# Designing a minibinder against an archaeal acylphosphatase

The target is an acylphosphatase from Candidatus Altiarchaeales archaeon HGW-Altiarchaeales-1, and the sequence used may be a single domain of it. The site consists of an exposed strand and a neighboring helix.

Target sequence: MYKIKIKGIVQGVGFRPFIYRECVKRNLNGYVKNTGEGVEVVIDDDIENFTEILKGEIPPLARIESYEIFDLNETDKFNGFKILESSEGKGISFVPADAL

Starting minibinder, 94 residues: DDEYTVDLDSMLRKVLKQVKANERLKDLKDSGYSFRLSLTEDIKKGKITLVLAIKDKNGKIVREAKVTFKYGKKFKDIKAKVRIMVDLIISMLQ

Here is the predicted structure of the unmutated complex.
Amino acid sequence: MYKIKIKGIVQGVGFRPFIYRECVKRNLNGYVKNTGEGVEVVIDDDIENFTEILKGEIPPLARIESYEIFDLNETDKFNGFKILESSEGKGISFVPADAL
Amino acid sequence: DDEYTVDLDSMLRKVLKQVKANERLKDLKDSGYSFRLSLTEDIKKGKITLVLAIKDKNGKIVREAKVTFKYGKKFKDIKAKVRIMVDLIISMLQ
């Protein structure tokens, strides 16, 4: 499972619908949402599948300035791919568990 | 040359391809290690900064490396530096 944080001009420019469409096309599960700093994407699949999304036509008004990739070494599962509201991200806990 | 067009998403794809292909990183992930990758463009200074951090089972960063590229670097030079950086940081966990 991977979390991708994206900063730049990525809100209000069609970026979330772009991510949603590309993830659904590839049968990826997870979510995309706005954050206070940009956009957050989570996929429960290999990070290479995220890189395939980047080959798509990024919305012309979008400007990506930063990527931050977290390998969330967890097995959480999602049911399909969803666009979440900005307040819903608190349901994903980062658990650096020593018991793994 | 100051006319280099660095495409941040193209650079990210190449970095992730190298990280994914690294068999030692795969073994570390199977042992409960994880990673954080940061790729940031500073347009004002014409710089791109890559950070790779390896985290243990507790989420503590146990290794971290940073490399900065200036615009005007050829894309081949950036790719080579990223490959070396990934290999070095992973080998330091041995």

The binder's second strand pairs with the target's backbone at Glu65, Tyr67, Ile69 and Asp71, while its first helix lies across the adjoining surface. All structures and binding outcomes here are computer predictions, not measurements. Each design is made from, and compared with, the best one so far, called the working design.

## The paired strand and its surroundings

The first substitution is p.Phe35Trp. Binder Phe35 rests against target Asp71 and shares a backbone hydrogen bond with it. The modelled interface improves, and this becomes the working design. Trp35 keeps those contacts, reaches target Tyr2 and Ile69, and adds a hydrogen bond to Asp71. Its broader ring, which carries a hydrogen bond donor, probably outweighs the loss of binder Lys29's bond to Tyr2 and binder Leu37's packing against Ile69.

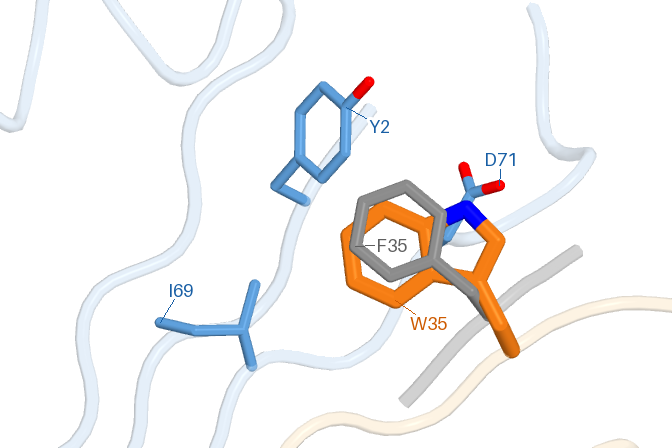
The p.Phe35Trp substitution, with the old side chain gray, the new one orange, and target Tyr2, Ile69 and Asp71 blue. Here and below, any dashes link polar atoms that lie close in one sampled model; only those that persist from model to model count as bonds in the text.

In p.Leu37Phe, the original leucine pairs through its backbone with target Ile69. The calculation disfavors the change. Phe37 keeps the bond and packs against Ile69, and binder Ser38 meets target Glu68, but binder Asp9 stops packing against target Tyr67. The bulkier ring may crowd the binder's first helix.

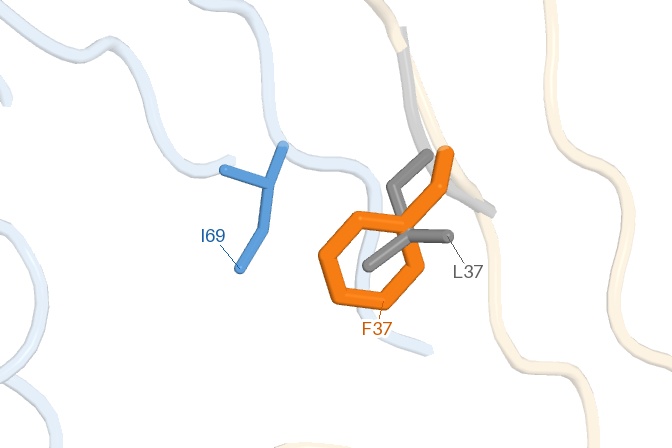
The p.Leu37Phe substitution beside target Ile69.

The pair p.Lys17Arg/p.Ile61Glu alters a helix position and a loop position, neither in lasting contact with the target. Predicted binding is improved, and both join the working design. The new residues also stay clear of the target, although binder Leu16 settles against target Ile69. The contacts offer no direct explanation, and neither substitution can be credited alone.

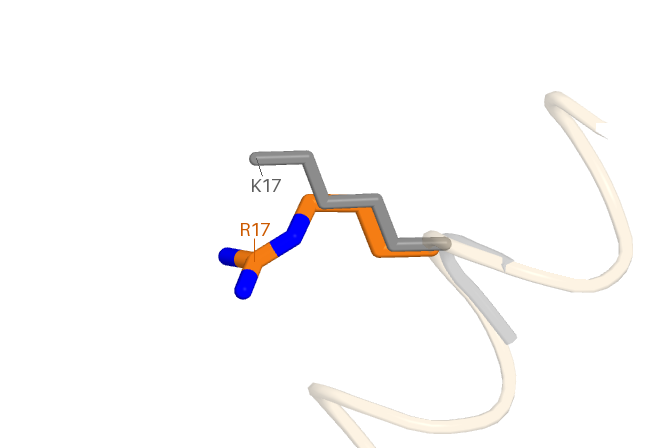
The p.Lys17Arg substitution, with no target residue near enough to draw.

With p.Trp35Tyr, a different aromatic replaces the ring touching target Tyr2, Ile69 and Asp71. The result is expected to be a weaker binder. Tyr35 retains only the packing and backbone bond with Asp71, and binder Lys20 leaves target Ile47. A single ring seems unable to span this patch.

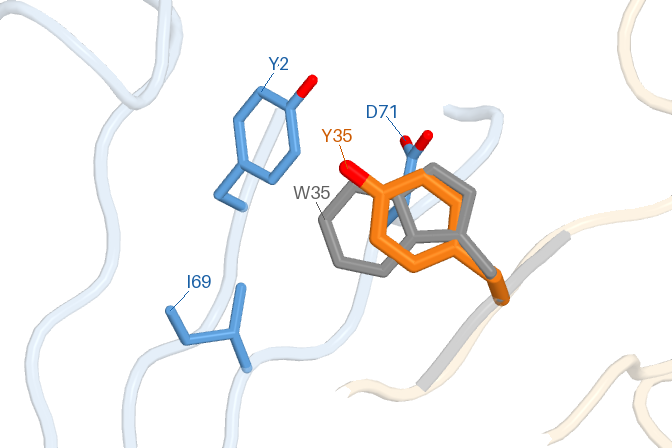
The p.Trp35Tyr substitution among target Tyr2, Ile69 and Asp71.

On the binder's third strand, p.Lys55Phe replaces a lysine lying against target Phe70. It is predicted to be neutral and is not kept. Phe55 finds no stable partner, suggesting that the lysine's contact contributes little.

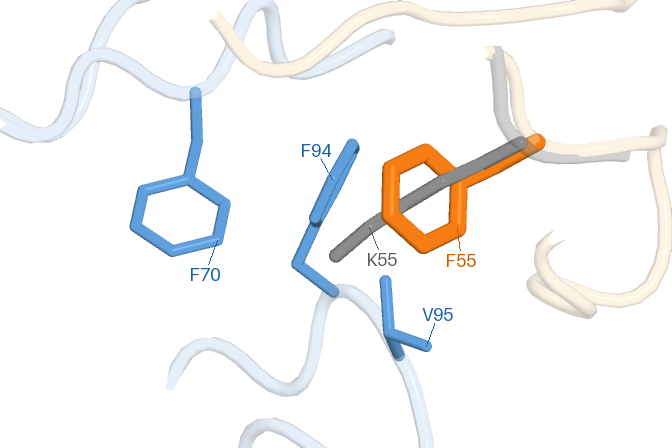
The binder's p.Lys55Phe substitution near target Phe70, Phe94 and Val95.

The design p.Leu8Tyr/p.Trp35Val changes a helix leucine touching target Ile64, Glu65 and Tyr67, along with the tryptophan over target Tyr2, Ile69 and Asp71. The calculation strongly disfavors it. No reliable binding arrangement emerges, so new contacts cannot be assigned. Valine may be too small or tyrosine too bulky, but their effects are not separated.

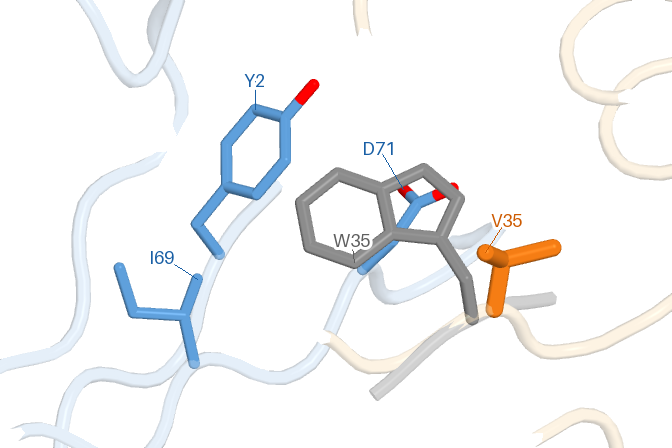
The p.Trp35Val substitution, overlaid on the earlier pose, with target Tyr2, Ile69 and Asp71.

## The ends of the strand pairing

In p.Glu41Lys/p.Met92Ala, the glutamate forms a salt bridge with target Arg63 and a backbone bond with target Glu65, while the methionine has no regular target partner. Predicted binding is essentially unchanged, and the working design stays. Lys41 keeps only the backbone bond, and Ala92 stays out of contact. Binder Lys20 and Tyr33 also lose touch with target Ile47 and Asn73, respectively, apparently at little net cost.

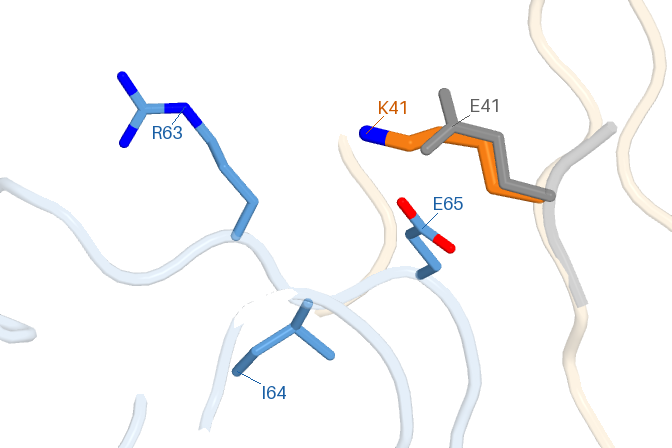
The p.Glu41Lys substitution beside target Arg63, Ile64 and Glu65.

Taken alone, p.Glu41Lys reverses the same charge opposite target Arg63. It is predicted to be neutral and is set aside. Lys41 holds the backbone bond to target Glu65 and leans against that residue. The salt bridge appears dispensable, perhaps because water competes for exposed charges.

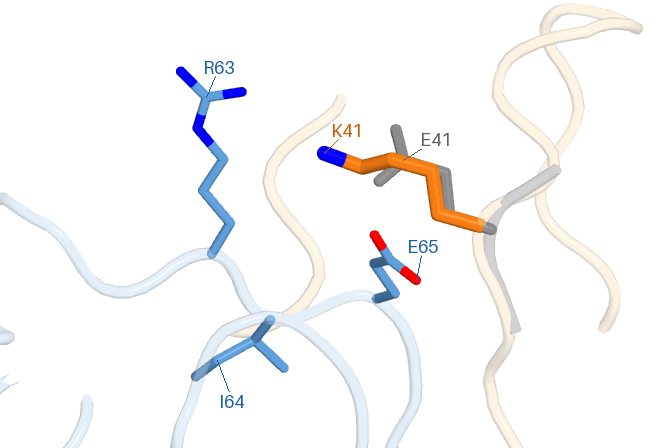
The lone p.Glu41Lys substitution with target Arg63, Ile64 and Glu65.

At the strand's other end, p.Tyr33Asn/p.Ser34Arg replaces a tyrosine with a backbone hydrogen bond to target Asn73 and a serine that grazes target Asp71 and Asn73. The calculation shows no real preference, so neither is retained. Asn33 loses the bond, while Arg34 packs against Asp71 and bonds to Asn73, possibly compensating. Binder Lys20 again parts from target Ile47.

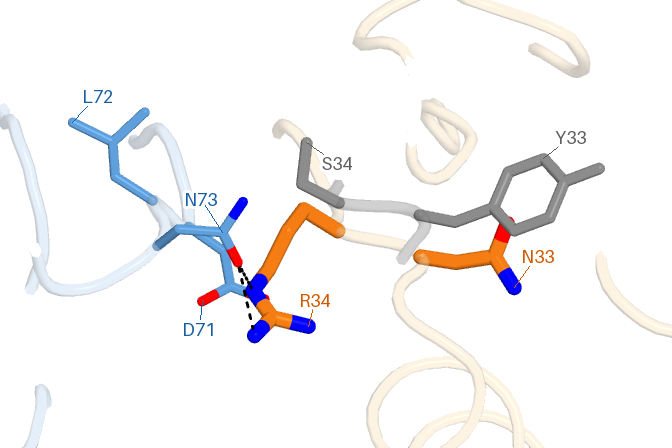
The p.Tyr33Asn/p.Ser34Arg pair near target Asp71, Leu72 and Asn73.

In the binder's second helix, p.Lys29Pro replaces a lysine that lies against target Asp71 in a salt bridge. The modelled interface deteriorates. Pro29 touches target Asn73 instead. Losing the positive charge may matter, as may proline's tendency to disturb helices.

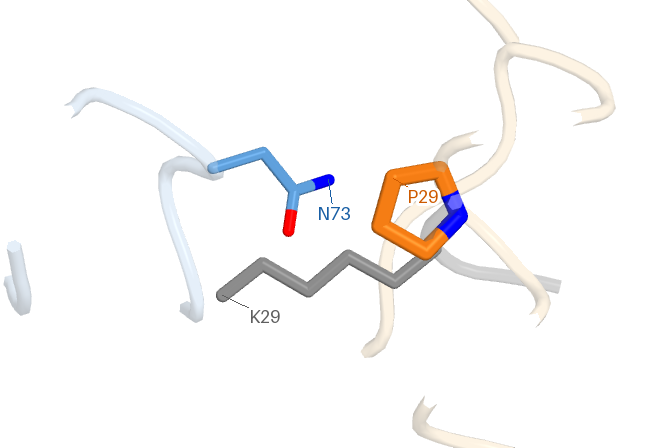
The p.Lys29Pro substitution near target Asn73, with the old binder overlaid on the new pose.

The substitution p.Ser34Thr adds a methyl group to the serine skimming target Asp71 and Asn73. Predicted binding is about the same, and serine stays. Thr34 sits more firmly against both, but binder Tyr33 loses its bond to Asn73, plausibly an even trade.

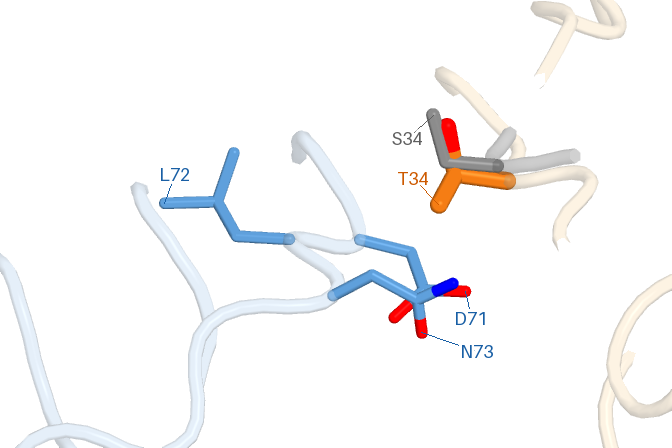
The p.Ser34Thr substitution beside target Asp71, Leu72 and Asn73.

## The helices and the strand beside them

With p.Arg13Glu, an acid replaces the helix arginine resting against the target's Lys55. The change is predicted to be neutral and is not adopted. Glu13 forms a salt bridge with that lysine but also approaches target Glu52, so attraction and repulsion may cancel.

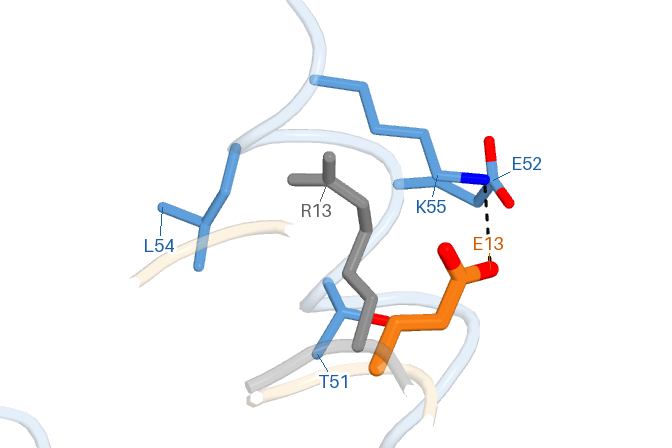
The p.Arg13Glu substitution facing target Thr51, Glu52, Leu54 and Lys55.

The design p.Trp35Tyr/p.Lys66Glu changes the tryptophan covering target Tyr2, Ile69 and Asp71, plus a fourth-strand lysine with no persistent target contact. Predicted binding is reduced. Tyr35 again touches only Asp71, and Glu66 finds no partner. Binder Lys29 gains a backbone hydrogen bond to target Asn73, while binder Lys20 loses target Ile47. Since tyrosine alone is also disfavored, it is the likely cause.

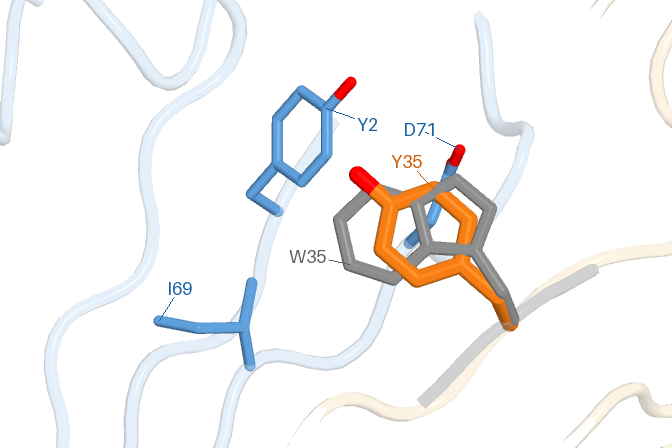
The p.Trp35Tyr substitution with target Tyr2, Ile69 and Asp71.

In p.Lys20Val/p.Ser38Pro, the lysine forms salt bridges with target Asp46 and Glu48 and packs against Ile47 and Glu48, while the serine brushes target Tyr67 and Glu68. The modelled interface deteriorates sharply. The binder adopts a different pose, with neither new residue engaging the target. Lost charge pairing could be responsible, as could a proline distorting the paired strand.

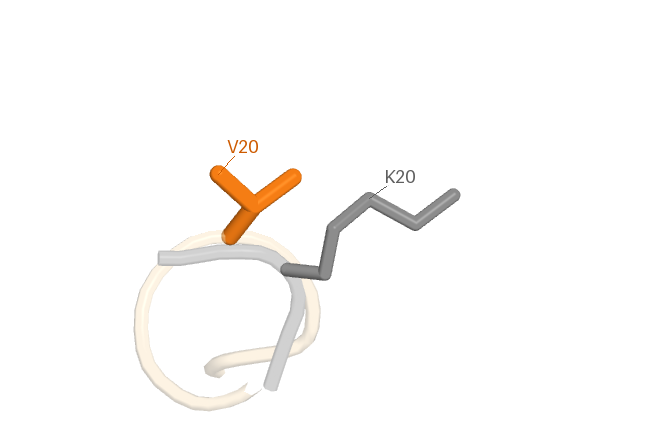
The p.Lys20Val substitution, with the old binder overlaid on the new pose and no target residue in drawing range.

The pair p.Lys29Arg/p.Thr40Val alters the lysine salt-bridged to target Asp71 and a threonine touching target Ser66. Predicted binding holds level, and neither is carried forward. Both interactions survive, which probably explains the tolerance. Arg29 adds packing and a backbone hydrogen bond with target Asn73, and binder Ser34 settles against Asp71, without evident benefit.

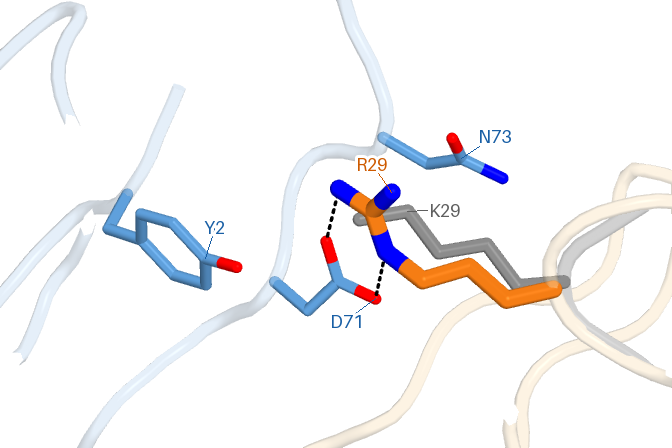
The p.Lys29Arg substitution near target Tyr2, Asp71 and Asn73.

In the first helix, p.Leu12Arg/p.Arg13Lys replaces neighbors touching target Tyr67 and Lys55, respectively. The pair is predicted to be highly deleterious. The binder shifts, neither new residue holds a contact, and binder Leu8 loses target Ile64, Glu65 and Tyr67. Putting a charge into the hydrophobic face at position 12 is a plausible cause, though that substitution is not tested alone.

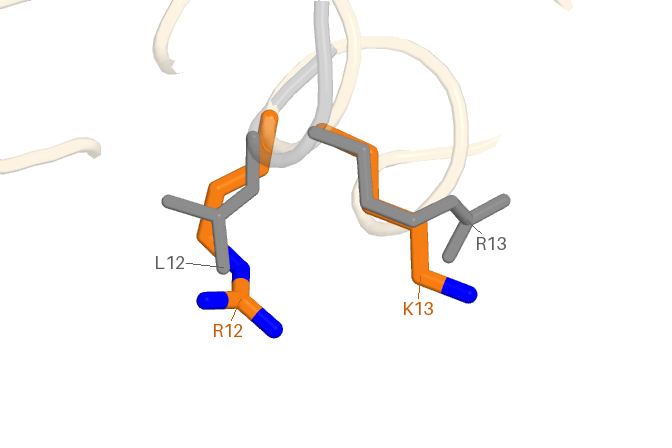
The p.Leu12Arg/p.Arg13Lys pair, with the old binder overlaid on the new pose and no target residue near enough to draw.

## The middle of the paired strand

The substitution p.Leu39Phe enlarges a residue whose backbone pairs with target Tyr67. This design is expected to be a weaker binder. Phe39 makes the same bond, so the contacts do not explain the result.

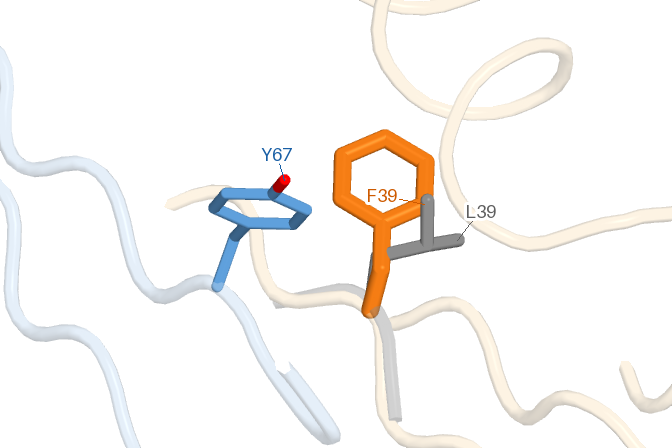
The p.Leu39Phe substitution beside target Tyr67.

With p.Leu37Asn, a polar side chain replaces the leucine backbone-bonded to target Ile69. Predicted binding is greatly reduced. The binder sits differently, and Asn37 has no lasting target contact. Together with the phenylalanine result, this suggests that the position needs both leucine's hydrophobicity and its moderate size.

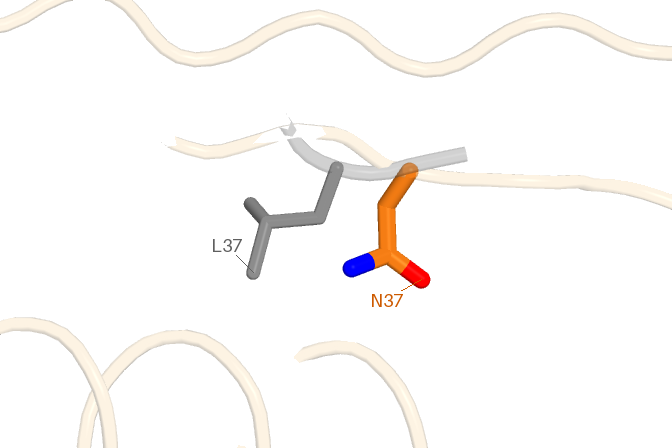
The p.Leu37Asn substitution, with the old binder overlaid on the new pose and no target residue close enough to show.

On its own, p.Thr40Val swaps a hydroxyl for a methyl in the residue against target Ser66. The calculation is indifferent, and threonine stays. Val40 makes the same contact, so the hydroxyl seems unnecessary.

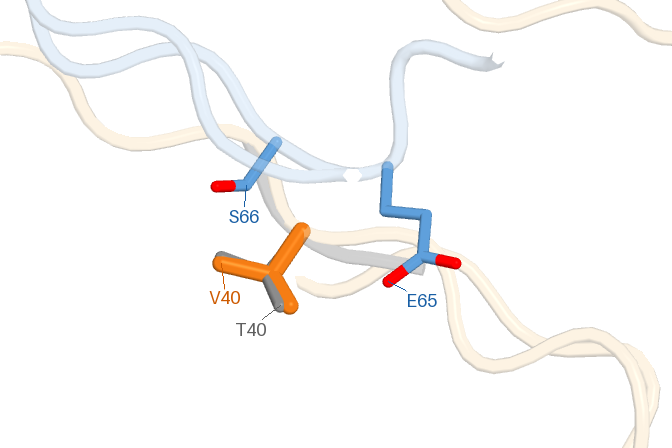
The p.Thr40Val substitution beside target Glu65 and Ser66.

## The whole interface

The best design overall carries p.Lys17Arg/p.Phe35Trp/p.Ile61Glu. Its predicted binding is far better than that of the starting design, and its interface is modelled with confidence.

Final sequence: DDEYTVDLDSMLRKVLRQVKANERLKDLKDSGYSWRLSLTEDIKKGKITLVLAIKDKNGKEVREAKVTFKYGKKFKDIKAKVRIMVDLIISMLQ

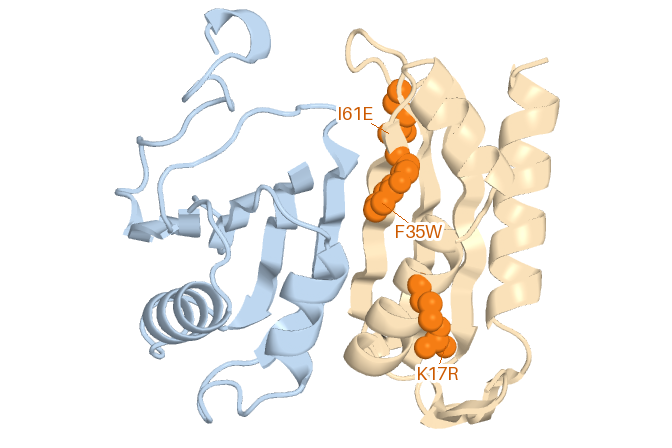
The final complex, with the target pale blue, the binder pale orange and the substituted side chains as orange spheres.

The predictions favor a binder strand that pairs with the target's backbone through positions 35, 37, 39 and 41. Tryptophan suits position 35, where it covers target Tyr2, Ile69 and Asp71 as tyrosine does not. Leucine is preferred over phenylalanine at 37 and 39, and strongly over asparagine at 37.

Alongside that strand, binder Leu8, Leu12 and Leu16 present a hydrophobic face to target Ile64, Tyr67, Ile47 and Ile69. Positive charges at binder positions 20 and 29 meet the target's acidic residues, with lysine or arginine serving at 29. Support for positions 8, 12 and 20 comes from paired substitutions, and Leu16 is untested. Binder Arg17 and Glu61 are favored together for reasons that remain unclear.

Binder positions 13, 33, 34, 40, 41, 55 and 92 each accept an alternative with little predicted effect. The calculations argue against shrinking Trp35 or changing the strand's leucines and, more tentatively, against charge in the hydrophobic helix face or proline in the helices and strand that meet the target.